# Designing a minibinder against the SETD1B SET domain

The target is the SET domain of human histone-lysine N-methyltransferase SETD1B.

Target sequence: KKLKFCKSHIHDWGLFAMEPIAADEMVIEYVGQNIRQVIADMREKRYEDEGIGSSYMFRVDHDTIIDATKCGNFARFINHSCNPNCYAKVITVESQKKIVIYSKQHINVNEEITYDYK

Starting binder: MIKLYAIASKRGDYLNTELLEVDEDTQMFKLLDEFDVEAKSREEAVEKIKKRVEKYMKENRLKFKLEKIESYDDMNTVLLIFEPIN

Co-folded model of the target and the binder:
Amino acid sequence: KKLKFCKSHIHDWGLFAMEPIAADEMVIEYVGQNIRQVIADMREKRYEDEGIGSSYMFRVDHDTIIDATKCGNFARFINHSCNPNCYAKVITVESQKKIVIYSKQHINVNEEITYDYK
Amino acid sequence: MIKLYAIASKRGDYLNTELLEVDEDTQMFKLLDEFDVEAKSREEAVEKIKKRVEKYMKENRLKFKLEKIESYDDMNTVLLIFEPIN
Repeated sequence: KKLKFCKSHIHDWGLFAMEPIAADEMVIEYVGQNIRQVIADMREKRYEDEGIGSSYMFRVDHDTIIDATKCGNFARFINHSCNPNCYAKVITVESQKKIVIYSKQHINVNEEITYDYK
Repeated sequence: MIKLYAIASKRGDYLNTELLEVDEDTQMFKLLDEFDVEAKSREEAVEKIKKRVEKYMKENRLKFKLEKIESYDDMNTVLLIFEPIN
């Protein structure tokens, strides 16, 4: 889907729809580096030591995390909302788990994309 | 199209800025650098971020030029976008 990077109504920067999005459509995959929990813990420490202000990690399951801190796609910038218009779903493609963001409802042009981080 | 995005957000008294290499067609990014600037105005913030990106480009032999500035009155967010020269 066509998304743009704008000042958020929620926090810092966010992603906004540039076209209408019907309910239950794929919006964007959360792309990053798939890593295990122990590596994620080491990286969070290293990122702090390097002066990187925040780490951006999405938990896939008990031992698998997607790290989008240094490399990923625009999904990293999607903000949390308790009343979201999207949801995250774990899917499996060729034995690899992926996080995909789907619209929960119709989304208008210029509406901010959000999902519940919980 | 590959561009550079300097994305800044306010953290206390400073703007924390991430310099990203962005492929606008795939919406993929790679973090190139991160730095902080202090500024008392939109114009100062833009100028300081621009100078830091130009320094990075010179040190890394990158040839991009400023294409777009998005900044807001509250100075909580600043975005500079650079496009390739040639």

Nothing here has been assayed: all structures and effects on binding are a model's predictions.

## Strands 3 and 1 of the binder

Trial 1 puts threonine in place of Met28, on binder strand 3. Computationally, this variant binds comparably to the starting design, which remains the incumbent, the best design so far. Methionine's long side chain lies against target Val31, Gly72 and Asn73, while the shorter threonine keeps only Asn73. The extra reach seems to contribute little.

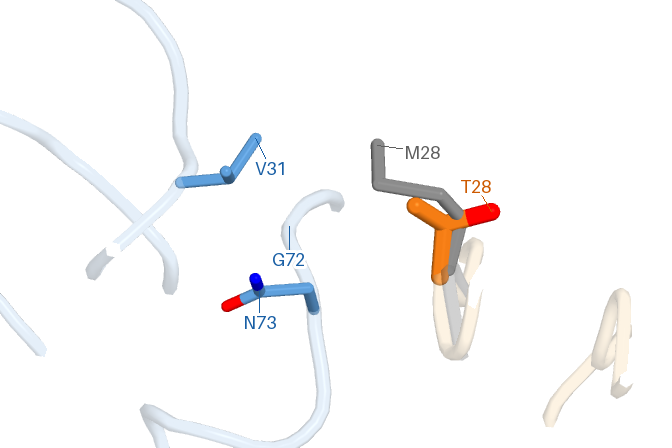
Threonine (orange) in place of binder Met28 (gray), with target Val31, Gly72 and Asn73 in blue. Here and below, any dashes link polar atoms that lie close in one sampled model; only those that persist from model to model count as bonds in the text.

In trial 2, asparagine in place of Arg11, on strand 1, is predicted to leave binding about unchanged, and is not kept. The neutral amide gives up arginine's salt bridge to target Asp12. Binder Ser9 gains a hydrogen bond to that aspartate, which may compensate.

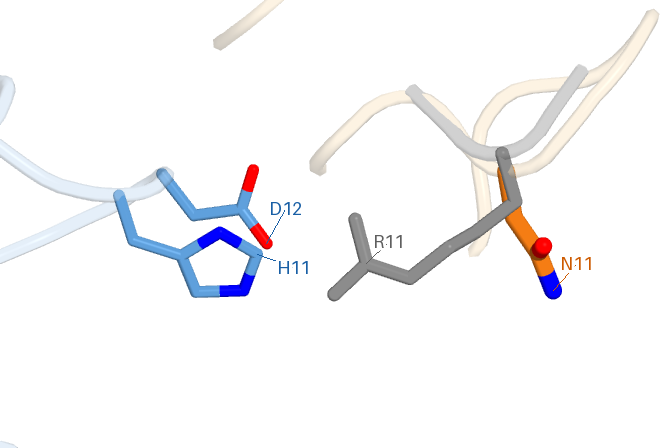
Asparagine in place of binder Arg11, with target His11 and Asp12.

Trial 3 combines tryptophan in place of Ile7, on strand 1, with tyrosine in place of Asp74, in a loop. If tested, the pair should come out behind the incumbent. Isoleucine nestles against target Phe5, Trp13 and Phe77, and tryptophan, despite its size, loses Phe5. Tyrosine drops the salt bridge to target Lys7, although binder Asp73 takes it over. A poorer fit to the aromatic patch is plausible, but either substitution could be responsible.

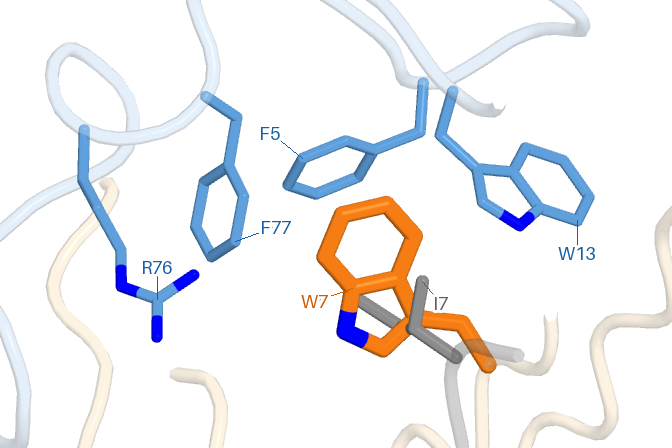
Tryptophan in place of binder Ile7, with target Phe5, Trp13, Arg76 and Phe77.

## Around target Lys7 and Trp13

Trial 4 puts tryptophan in place of Tyr72, on strand 4, and threonine in place of Asp74. Modelled binding is comparable to the incumbent's, so neither is kept. Where tyrosine rests on target Lys7, the larger ring also reaches Cys6 and Trp13, while threonine forfeits the salt bridge to Lys7. Gain and loss may cancel, or both may be small.

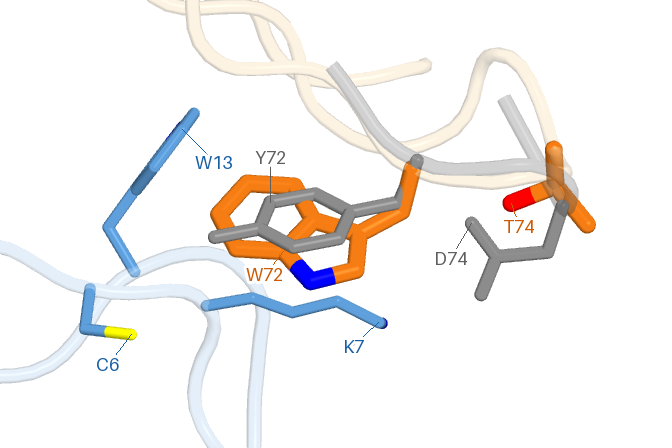
Tryptophan and threonine in place of binder Tyr72 and Asp74, with target Cys6, Lys7 and Trp13.

In trial 5, isoleucine in place of Val78, on strand 5, leaves predicted binding much as it was, and the incumbent stands. Both side chains only graze target Trp13, so the added carbon appears to find little to cover.

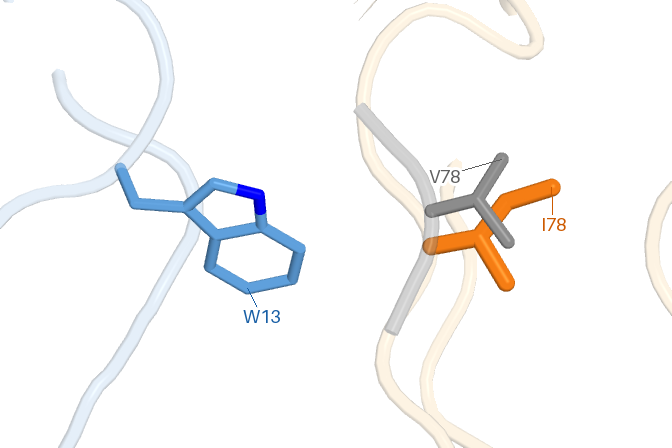
Isoleucine in place of binder Val78, with target Trp13.

Trial 6, glycine in place of Thr77 on the same strand, should come out level with the incumbent if tested, and is set aside. Threonine sits against target Asp12 and Trp13, whereas glycine merely brushes Lys7 and Trp13. New contacts from binder Tyr72 and Asn76 to target Lys7 may make up for the missing side chain.

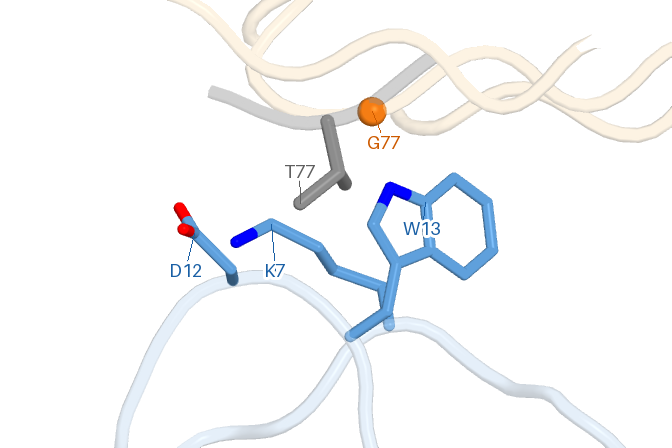
Glycine in place of binder Thr77, with target Lys7, Asp12 and Trp13.

Trial 7 puts glutamate in place of Tyr72. Computationally, it binds about as well as the incumbent, which stays. Glutamate lies against target Lys7 as tyrosine does, but forms no salt bridge. Placing opposite charges near each other does not guarantee that they pair.

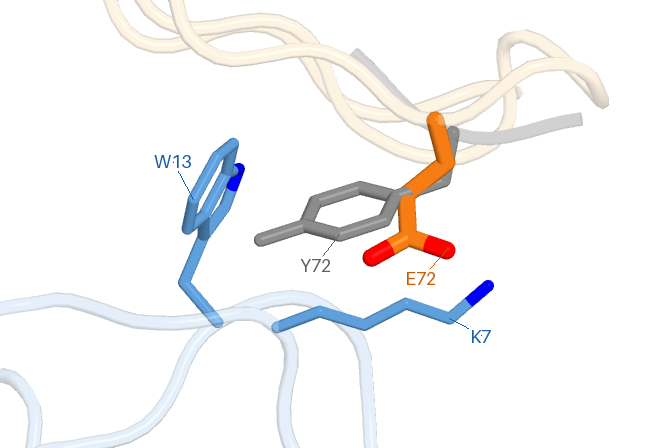
Glutamate in place of binder Tyr72, with target Lys7 and Trp13.

Trial 8 puts arginine in place of Lys50, on helix 1, and asparagine in place of Thr77. Together they strengthen predicted binding, and both enter the incumbent. Neither residue at position 50 has a lasting target contact. Asparagine keeps threonine's contact with target Trp13 and adds hydrogen bonds to Lys7 and to the side chain and backbone of Asp12. An amide both donates and accepts hydrogen bonds, which suits these polar neighbours and makes it the likelier contributor, though it is not tested alone.

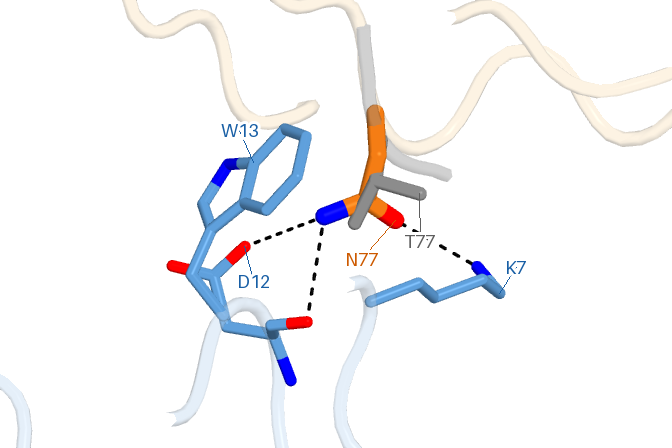
Asparagine in place of binder Thr77, with target Lys7, Asp12 and Trp13.

Trial 9, tyrosine in place of Val78, is expected to finish level with the new incumbent and is not kept. Even this large ring only skims target Trp13, as valine does. The position seems poorly placed to reach the target.

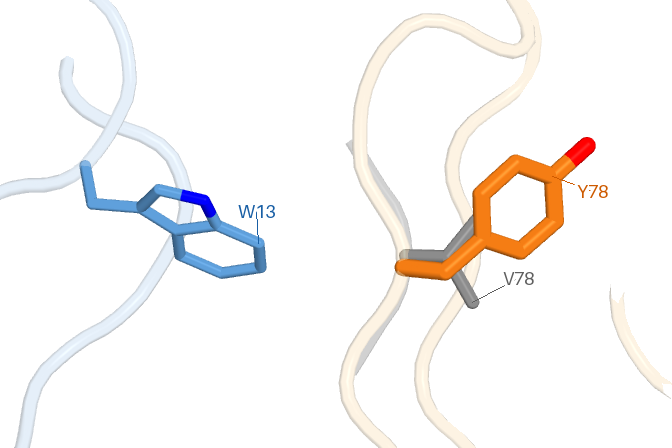
Tyrosine in place of binder Val78, with target Trp13.

## The strand 3 edge and the target's aromatic patch

Trial 10 puts glycine in place of Gln27, on strand 3. Computationally, this variant binds more favorably than the incumbent and replaces it. Glutamine hydrogen-bonds to the backbone of target Lys1, leans on target Phe74 and pairs with its backbone. Glycine makes only glancing contact with target Gly72, Asn73 and Phe74, but binder Tyr5 and Leu20 now reach Phe74. Removing a side chain may let other residues settle around that ring.

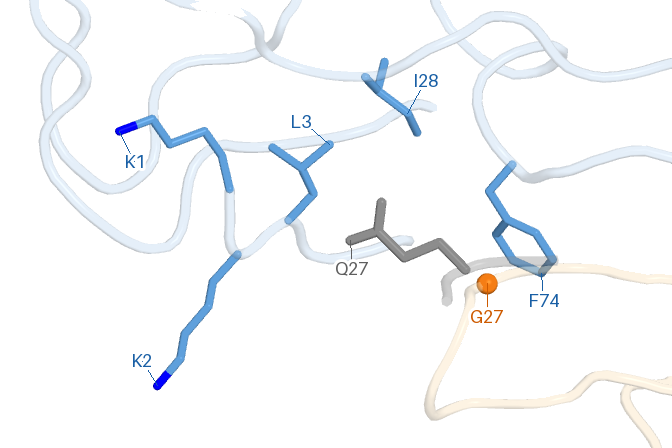
Glycine in place of binder Gln27, with target Lys1, Lys2, Leu3, Ile28 and Phe74.

In trial 11, valine in place of Ile7 and glutamine in place of Asn77 together weaken predicted binding. Valine retains target Phe5 and Trp13 but falls short of Phe77. Glutamine, one carbon longer than asparagine, hydrogen-bonds to target Asp12 yet loses the bonds to that residue's backbone and to Lys7. Both substitutions preserve chemical character, so side-chain length probably matters at one site or both.

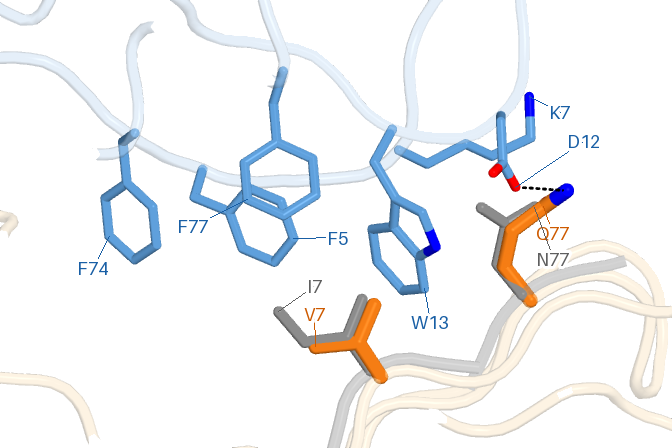
Valine and glutamine in place of binder Ile7 and Asn77, with target Phe5, Lys7, Asp12, Trp13 and Phe77.

Trial 12, glutamine in place of Leu31 on strand 3, should test level with the incumbent, so leucine stays. Both residues lie against target Lys70 and share a backbone hydrogen bond with it. A main-chain bond can survive a change of side chain, which may explain the tolerance.

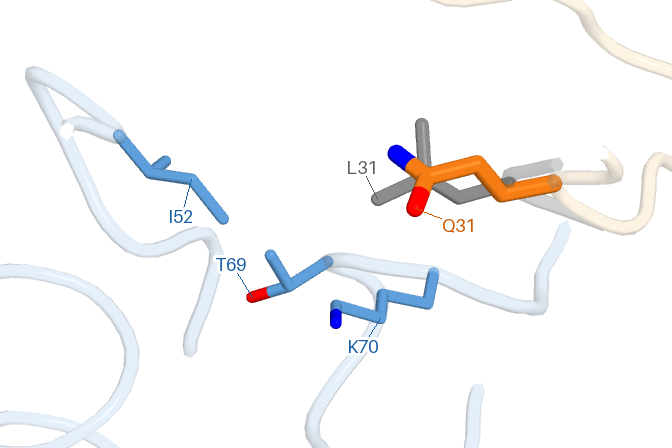
Glutamine in place of binder Leu31, with target Ile52, Thr69 and Lys70.

Trial 13 puts alanine in place of Met28 and proline in place of Asn77. In the model, this variant binds far less favorably than the incumbent. Alanine loses target Val31 and scarcely reaches Gly72. Proline stays against target Lys7 and Trp13 but makes none of asparagine's hydrogen bonds, and binder Ala8 and Ser9 lose theirs to Trp13. Lacking a backbone NH, proline may distort strand 5, although alanine could share the blame.

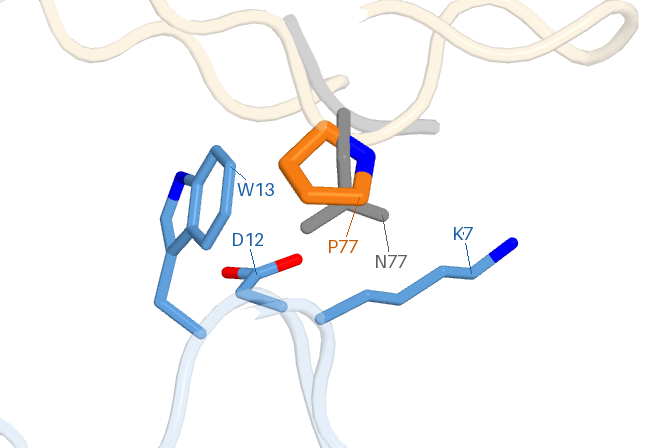
Proline in place of binder Asn77, with target Lys7, Asp12 and Trp13.

## Around target Arg76 and Asp12

Trial 14 puts arginine in place of Glu18, on strand 2, and tyrosine in place of Glu34, on strand 3. The pair slightly weakens predicted binding. Arginine hydrogen-bonds to target Tyr56, but turns a salt bridge with target Arg76 into a meeting of like charges. Tyrosine keeps glutamate's contact with target Ile52, spreads onto Glu50 and Gly51, and bonds to the backbone of Glu50 instead of Gly53. These additions may partly offset the repulsion.

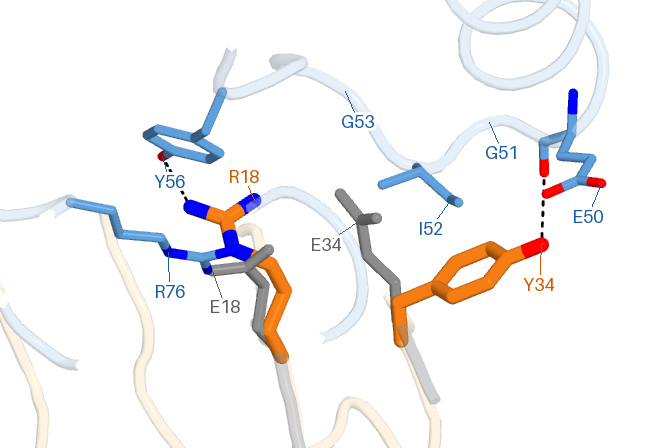
Arginine and tyrosine in place of binder Glu18 and Glu34, with target Glu50, Ile52, Tyr56 and Arg76.

Trial 15 puts tryptophan in place of Ser9 and threonine in place of Arg11, both on strand 1. If tested, it should trail the incumbent. Tryptophan lies across target Asp12 and Trp13 without serine's hydrogen bonds to them, and threonine abandons the salt bridge to Asp12. The cost could come from the ring's bulk or from depriving the aspartate of polar partners.

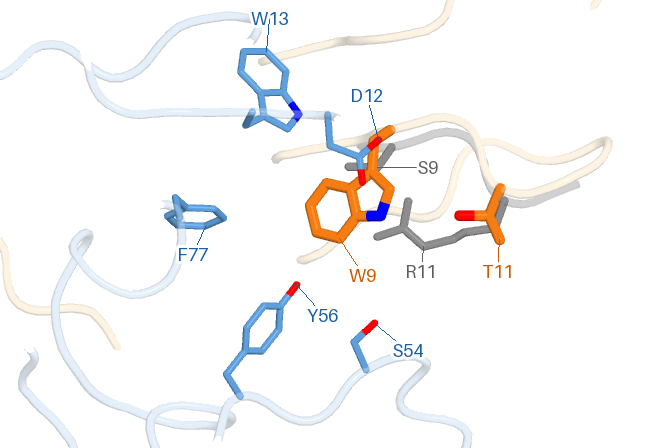
Tryptophan and threonine in place of binder Ser9 and Arg11, with target Asp12, Trp13, Ser54, Tyr56 and Phe77.

Trial 16 puts valine in place of Ser9. Computationally, it binds slightly more favorably than the incumbent and is carried forward. Valine also exchanges the hydrogen bonds for close contact with target Asp12 and Trp13, but here binder Arg11 keeps its salt bridge. A compact, β-branched residue suits a strand and may fit well beside the target's indole ring.

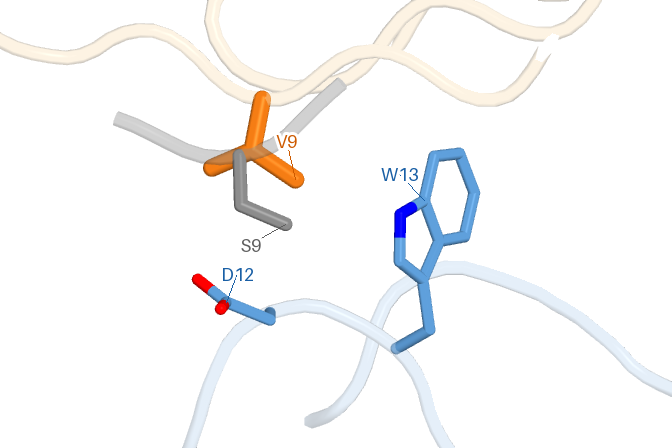
Valine in place of binder Ser9, with target Asp12 and Trp13.

In trial 17, methionine in place of Phe29, on strand 3, is predicted to weaken binding. Phenylalanine covers target Lys70 through Asn73, plus Arg76. Methionine preserves the backbone bond to target Gly72, but its side chain shifts from Lys70, Cys71 and Gly72 toward Phe74 and Phe77. A backbone bond from binder Gly27 to target Phe74, present in the incumbent, also disappears. The rigid ring may seat this strand better than a flexible chain does.

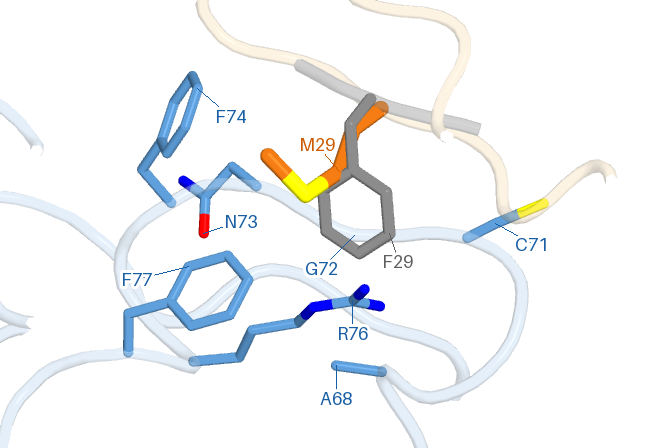
Methionine in place of binder Phe29, with target Cys71, Gly72, Asn73, Phe74, Arg76 and Phe77.

## The whole interface

The best design overall comes from trial 16 and carries Val9, Gly27, Arg50 and Asn77. It is predicted to bind far better than the start, with a confidently modelled interface.

Final binder: MIKLYAIAVKRGDYLNTELLEVDEDTGMFKLLDEFDVEAKSREEAVEKIRKRVEKYMKENRLKFKLEKIESYDDMNNVLLIFEPIN

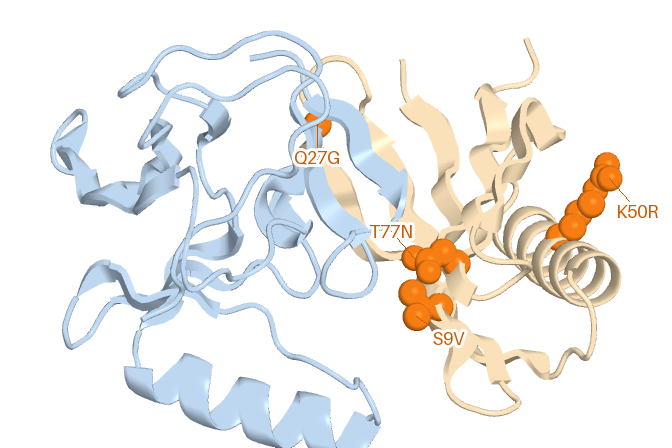
The final complex, with the target pale blue, the binder pale orange and side chains that differ from the start as orange spheres.

The predictions favor a binder whose strand 3 pairs its backbone with target Lys70, Gly72 and Phe74. On that strand, single substitutions support phenylalanine over methionine at 29 and glycine over glutamine at 27. On strand 1, they slightly favor compact, nonpolar valine at 9, against target Trp13.

Paired substitutions suggest, less firmly, isoleucine at binder position 7 for the aromatic patch, asparagine's short amide at 77 beside target Lys7 and Asp12, and an acid at 18 opposite target Arg76. Binder positions 11, 28, 31, 72 and 78 tolerate the single substitutions tried, without gain.

Above all, the predictions discourage proline at 77 combined with alanine at 28. Tryptophan at 7 or 9, valine at 7, glutamine at 77 and arginine at 18 also look best avoided, though each is seen only alongside another substitution.